Engineer: The surface this binder covers is a strand of the target, an SCP domain-containing protein from Roseateles, together with the helices and loops around it.

The target sequence is: MRLLLPLLMGLSCMAAAAADGACMSDEASAVRALNALRAQAQTCGGRLWPAAPALRWQATLGNAARRYAQELAAQDRLDHVGANGATLRTRLREAGYVMRLSGENLAGGPETLDEVLALWLASPAHCENLMGADFQEFGLACVSGPGRLQRYWVLQLGSPASAPRSSPGRSP

The starting minibinder, 73 residues long, is: MFRFYADDPAALTDRQREMVREFREQAERAEREARRRAREDPDGEEEPRVFDVFRRGGKLPFITAYRWRDRRR

Structure prediction before any mutation:
């Protein structure tokens, strides 16, 4: 007769995950929430911003966002310039994402995805990033840490580089 | 640019005032460094950083935004 010990292991894993990753949103929830707000016109700093096209989750941006959130949490910092002077552009290119346009919204403190999106919408510059029609892709992460901010959110938005420039000798 | 939003500014604790000061100094240093890098990087266009601090219901969330664009078009 089968004894199902996986149940006990499952309970242990669930308890550990709850202690370590309380603020982490899954991919599907992030896609739904961000695209729900982009599907409606928004007022950013008193100006109307029209509905924007849906964003796609992009795994390279998701991984880069998670790594940067981990860095911020380890240092209790909220800054767009990372270790060794790494800018958003540098961090994304090193992750393998070559872009024409990139944006980054950071937050320290918010406990849920809904809370952080509401705070970003309430700030004109953050709202404009959320509603940027030229962005096509994104990644989002939240990491908990023992620092004063407690929870570190990183949203990275991207427009990948356009097709390579034509050489002059390739004209028809 | 650094902005502070509070329901009741007089209600900040000493610890919260210290946090606001420290993160404001961090944001100002980051802004100076970004302007220096923009003068030295011909490949892209940097937009000004925005750093906002909210105080609501005894919490003190911080947010900051940044955008970069390739000017080599």
């Amino acid at each position: 007769m089968r004894l199902l010990l996986p149940l006990l292991m499952g309970l242990s894993c669930m308890a550990a995950a709850a202690a370590d990753g309380a603020c982490m949103s899954d991919e599907a929830s992030a896609v739904r929430a961000l695209n729900a707000l982009r599907a409606q016109a928004q007022t950013c700093g008193g100006r109307l911003w029209p509905a924007a096209p849906a964003l796609r989750w992009q795994a390279t941006l998701g991984n880069a966002a998670r790594r940067y959130a981990q860095e911020l949490a380890a240092q209790d910092r909220l800054d767009h310039v990372g270790a060794n002077g790494a800018t958003l552009r540098t961090r994304l290119r090193e992750a393998g994402y070559v872009m024409r346009l990139s944006g980054e919204n950071l937050a320290g403190g918010p406990e849920t995805l809904d809370e952080v999106l509401a705070l970003w919408l309430a700030s004109p510059a953050h709202c404009e990033n959320l509603m940027g029609a030229d962005f096509q892709e994104f990644g989002l992460a939240c990491v908990s840490g023992p620092g004063r901010l407690q929870r570190y959110w990183v949203l990275q938005l991207g427009s990948p580089a356009s097709a390579p420039r034509s050489s002059p000798g390739r004209s028809p | 640019m650094f902005r502070f939003y509070a329901d009741d500014p007089a209600a900040l604790t000493d610890r919260q005032r210290e946090m606001v000061r420290e993160f404001r100094e961090q944001a100002e240093r980051a802004e100076r460094e970004a302007r220096r890098r923009a003068r030295e990087d011909p490949d892209g266009e940097e937009e000004p950083r925005v750093f906002d601090v909210f105080r609501r219901g005894g919490k003190l969330p911080f947010i900051t935004a940044y955008r970069w664009r390739d000017r080599r078009r």

How do they fit together?

Analyst: Every structure and binding outcome here is computed, not measured. The binder's fourth strand pairs with the target backbone between Arg100 and Gly108, while its first helix lies against target Leu78 and Arg148. Each variant is built on and compared with the reference, the best design so far.

Engineer: Would Phe54 to Ser with Arg67 to Pro tighten or loosen the binder's grip?

Analyst: Loosen it greatly, by prediction. In the reference, binder Phe54 rests against target Leu119 and Ala122, while Arg67, in the pairing strand, touches target Leu101 and hydrogen-bonds to Glu128 and Asn129. The variant has no reliable docked structure. Serine may give up hydrophobic contact and proline may distort the strand, but their effects cannot be separated.

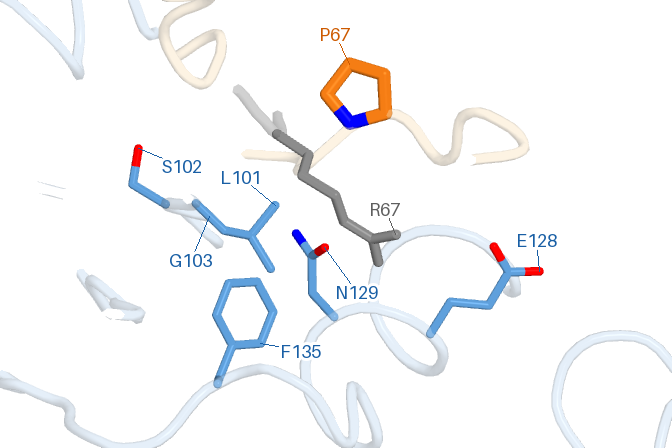
Arg67 to Pro overlaid on the reference pose, with the old side chain gray, the new one orange, and target residues including Leu101, Glu128 and Asn129 blue. The close-ups each come from a single predicted structure, whose polar contacts are dashed; some don't hold up in repeat predictions, and the text doesn't count them.

Engineer: A colleague wonders how Leu60 to Ala compares with the reference. Your opinion?

Analyst: It is predicted to bind far more weakly, and its placement is uncertain. Binder Leu60, early in the fourth strand, only grazes target Gly108, so contacts do not explain the loss. Perhaps leucine supports the binder's own fold.

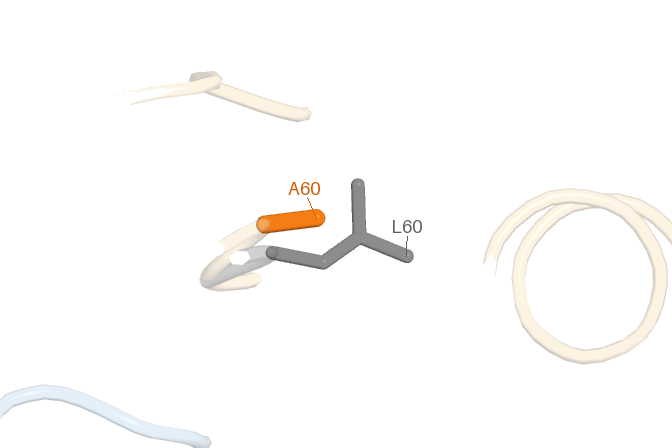
Leu60 to Ala, with no target residue near enough to be drawn.

Engineer: Gain, loss or no change from Thr64 to Val with Trp68 to Gln?

Analyst: A large predicted loss, with no dependable binding arrangement. Both sit in the pairing strand. Thr64 nestles among target Leu78, His80 and Leu106 and hydrogen-bonds to His80, while Trp68 lies against target Arg89 and Met99. Valine lacks the hydroxyl and glutamine the broad ring, so either or both could be responsible.

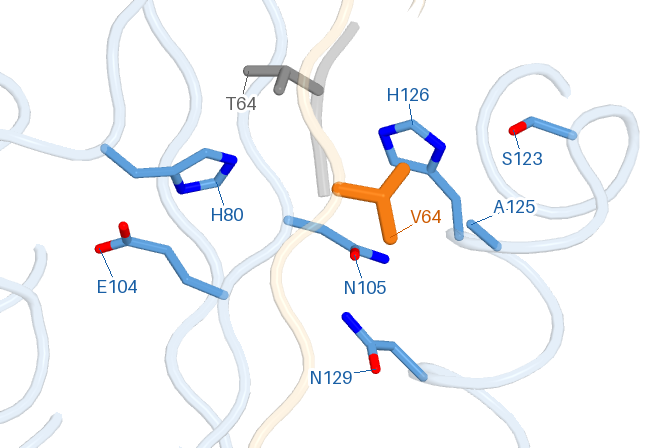
Thr64 to Val overlaid on the reference pose, near target His80, Asn105 and His126.

Engineer: What happens to binding with Glu22 to Ser?

Analyst: It is expected to stay put, so the starting design remains the reference. This first-helix position trades a salt bridge with target Arg148 for a hydrogen bond, and binder Phe23 gains contact with that arginine, which may compensate.

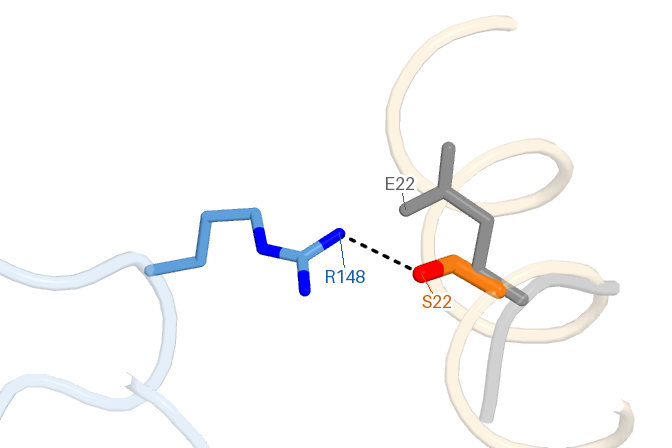
Glu22 to Ser beside target Arg148.

Engineer: What would you anticipate from Pro61 to Phe?

Analyst: A large improvement in predicted binding, making this variant the reference. In the fourth strand, proline touches target Pro110 and Leu119; phenylalanine keeps both and adds Gly109 and Glu115. Other contacts shift too, with binder Arg56 reaching target Leu119 and binder Phe23 moving from target Leu149 to Leu78. The benefit could come from wider packing or from relieving the strand of proline's restricted backbone.

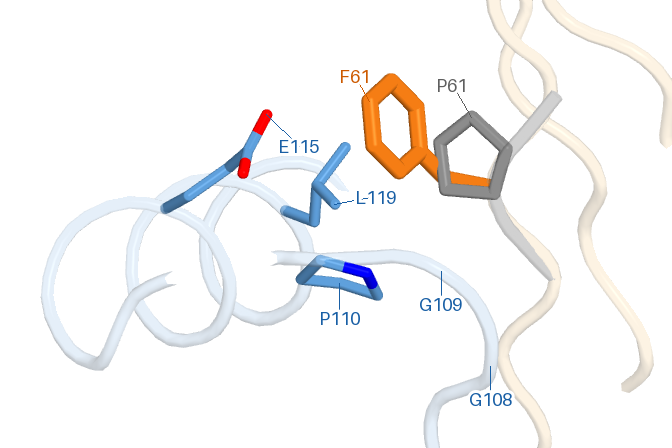
Pro61 to Phe among target Gly109, Pro110, Glu115 and Leu119.

Engineer: Would Arg55 to Phe with Asp70 to Gln tighten or loosen the grip?

Analyst: Tighten it, as modelled, and both substitutions join the reference. Position 55, in the third strand, has no lasting target contact either way. Position 70, ending the fourth, keeps its backbone pairing and packing with target Arg100. Elsewhere, binder Arg49 gains target His80 and binder Arg56 leaves Leu119. These contacts neither explain the gain clearly nor single out one substitution.

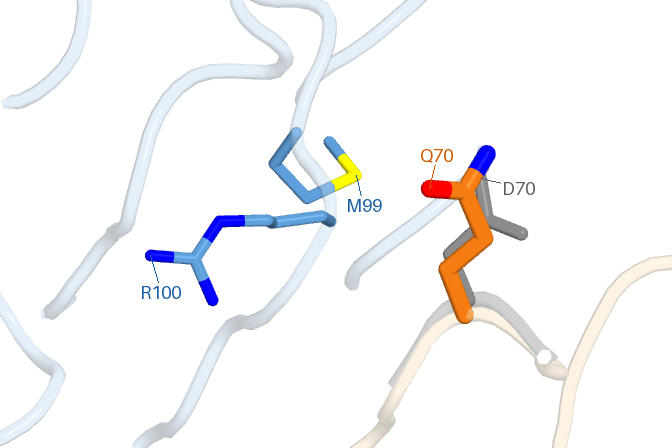
Asp70 to Gln beside target Met99 and Arg100.

Engineer: My colleague asks whether Arg15 to Gln changes binding. Does it?

Analyst: No, predicted binding is comparable, and the reference stands. Arg15, in the first helix, leans on target Arg148, which glutamine hardly reaches. Lost packing may be offset by removing a positive charge from beside another.

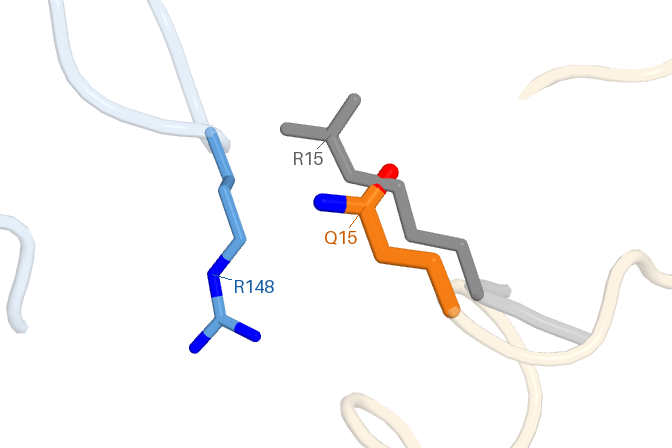
Arg15 to Gln near target Arg148.

Engineer: Gain, loss or no change from Ala65 to Ser?

Analyst: No change is predicted, so alanine stays. Either residue at this strand position touches target Ala125 and His126 and hydrogen-bonds through its backbone to His80 and His126. The added hydroxyl finds no new partner on the target.

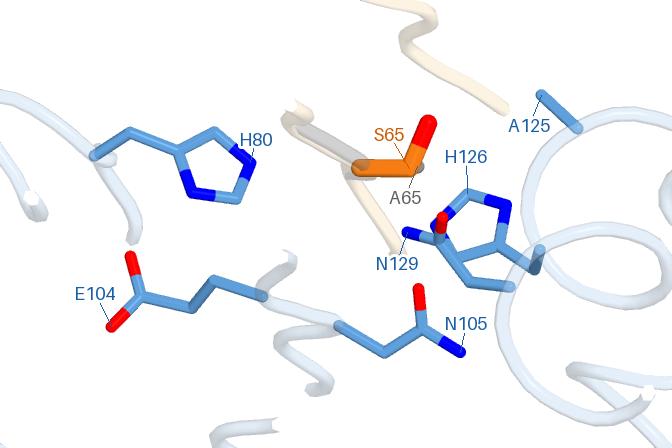
Ala65 to Ser near target His80, Ala125 and His126.

Engineer: What happens with Ala65 to Asn?

Analyst: Computed binding stays about level, and the reference is unchanged. Asparagine keeps both backbone bonds and the contact with target His126, but loses Ala125. That small contact appears dispensable.

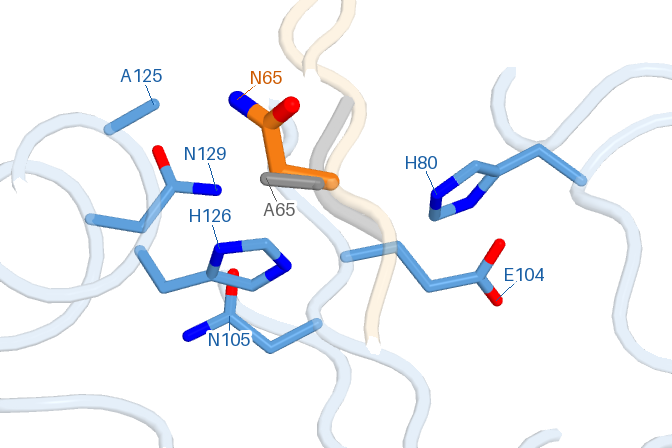
Ala65 to Asn with target His80, Ala125, His126 and Asn129.

Engineer: What would you expect from Glu22 to Trp with Tyr66 to Val?

Analyst: Essentially no change in predicted binding, so neither is kept. Tryptophan replaces the salt bridge with packing against target Arg148 and Leu149, and binder Arg15 loses touch with Arg148. In the pairing strand, valine retains tyrosine's contacts with target His80 and Leu88 and its backbone bonds to Glu104 and Asn129. Valine suits strands, so the ring may be unnecessary, though the two substitutions could also offset each other.

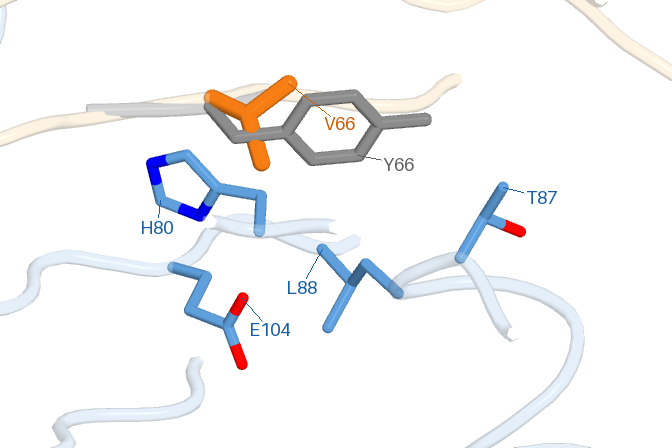
Tyr66 to Val among target His80, Thr87, Leu88 and Glu104.

Engineer: Would Phe61 to Trp tighten or loosen the grip?

Analyst: Neither, according to the prediction, and phenylalanine stays. Tryptophan covers the same target residues, Gly109, Pro110, Glu115 and Leu119, while binder Ile63 picks up Leu119. A larger ring seems to offer nothing more.

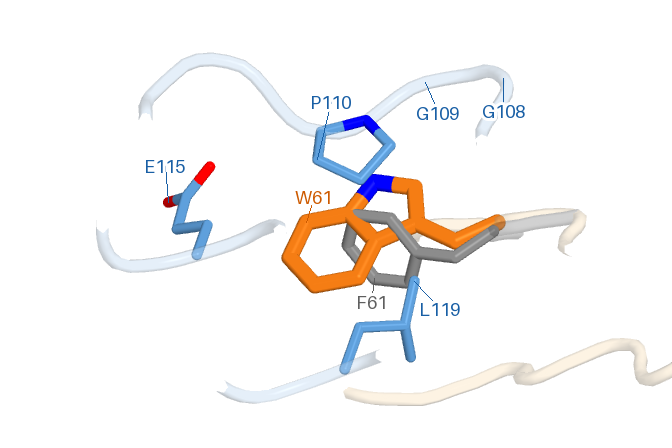
Phe61 to Trp among target Gly109, Pro110, Glu115 and Leu119.

Engineer: What should I tell my colleague about Ala65 to Pro?

Analyst: That modelled binding is comparable, so the reference holds. Proline still touches target Ala125 and His126 and keeps the backbone bond to His80, but loses the one to His126, as fits its missing amide hydrogen. Binder Arg15 also parts from target Arg148, and binder Arg49 from Asp79. These losses appear tolerable.

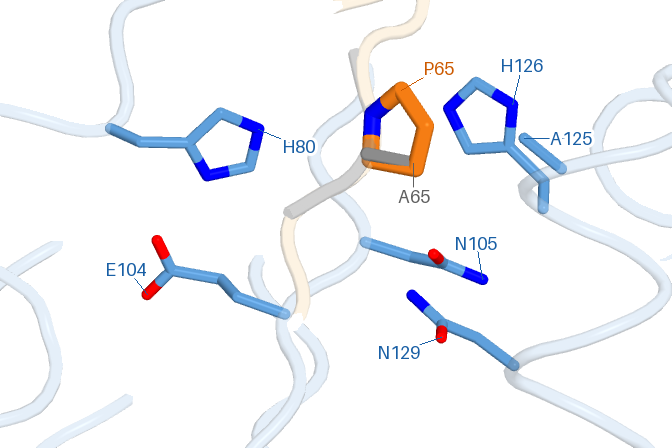
Ala65 to Pro near target His80, Ala125 and His126.

Engineer: Gain, loss or no change from Phe61 to Ser?

Analyst: No real change in predicted binding, and phenylalanine remains. Serine keeps only target Pro110, giving up Gly109, Glu115 and Leu119. Since serine, phenylalanine and tryptophan fare alike, the earlier gain probably comes from removing proline rather than from adding a ring.

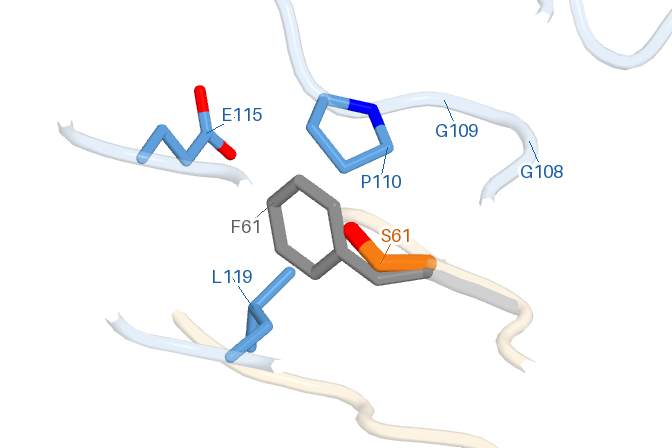
Phe61 to Ser with target Gly109, Pro110, Glu115 and Leu119.

Engineer: What happens to binding with Arg49 to Pro?

Analyst: It is expected to go up, and this variant becomes the reference. Arginine, in a binder loop, forms a salt bridge with target Asp79 and lies against His80, whereas proline merely brushes His80. Lost contacts do not explain a gain, but proline may stiffen the loop in a useful shape.

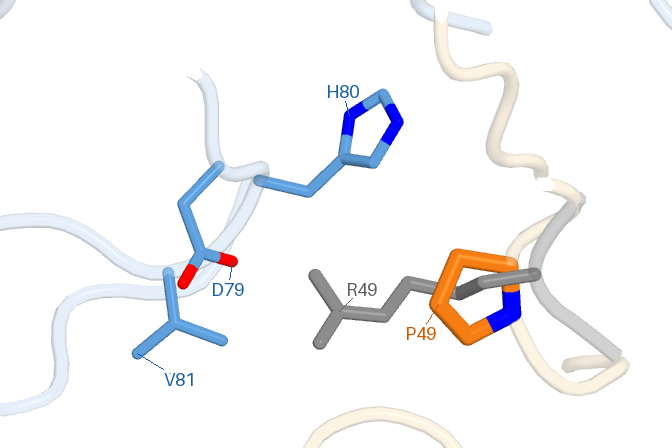
Arg49 to Pro near target Asp79, His80 and Val81.

Engineer: What would you anticipate from Met19 to Gly with Tyr66 to Pro?

Analyst: A steep decline in predicted binding, so neither is carried forward. Glycine nearly abandons methionine's contact with target Arg148 and may destabilize the first helix. Proline still touches target His80 and pairs with Glu104, but loses Leu88 and the backbone bond to Asn129. Binder Thr64 also loses its backbone bond to His80, and binder Asp43 its salt bridge with target Arg89. That suggests a disturbed strand, though neither substitution can be blamed alone.

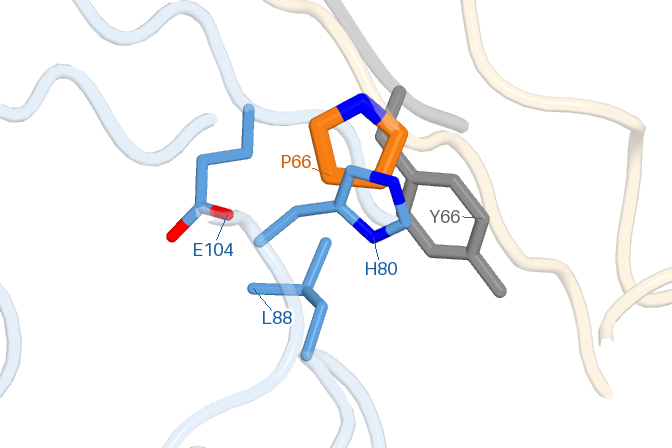
Tyr66 to Pro among target His80, Leu88 and Glu104.

Engineer: Which design is best overall?

Analyst: The one carrying Pro61 to Phe, Arg55 to Phe, Asp70 to Gln and Arg49 to Pro. It is predicted to bind far better than the start, with a confidently modelled interface.

Its sequence is: MFRFYADDPAALTDRQREMVREFREQAERAEREARRRAREDPDGEEEPPVFDVFFRGGKLFFITAYRWRQRRR

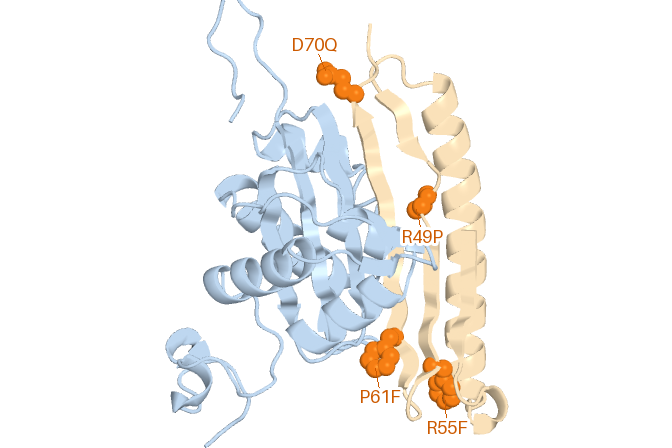
The whole final complex, with the target pale blue, the binder pale orange and the side chains that differ from the start as orange spheres.

Engineer: What does this target want from a binder?

Analyst: The predictions favor a strand whose backbone, at binder positions 62, 64, 66, 68 and 70, pairs with target Gly108, Leu106, Glu104, Ser102 and Arg100. The best design offers a hydroxyl at Thr64 for target His80, and hydrophobic bulk at Phe54, Ile63, Tyr66 and Trp68. Around these, binder Asp41 and Asp43 meet target Arg89, and binder Lys59 meets target Glu111, although no variant isolates any of these side chains.

The predictions also favor leucine over alanine at binder position 60, proline in the loop at 49, and Phe55 with Gln70 as a pair. Positions 15, 22 and 65 are permissive, and 61 accepts small or aromatic residues. Avoid proline at 61, and treat it with suspicion at 66 and 67, like glycine at 19, where the evidence comes from paired substitutions. Backbone shape appears to matter here at least as much as extra contact.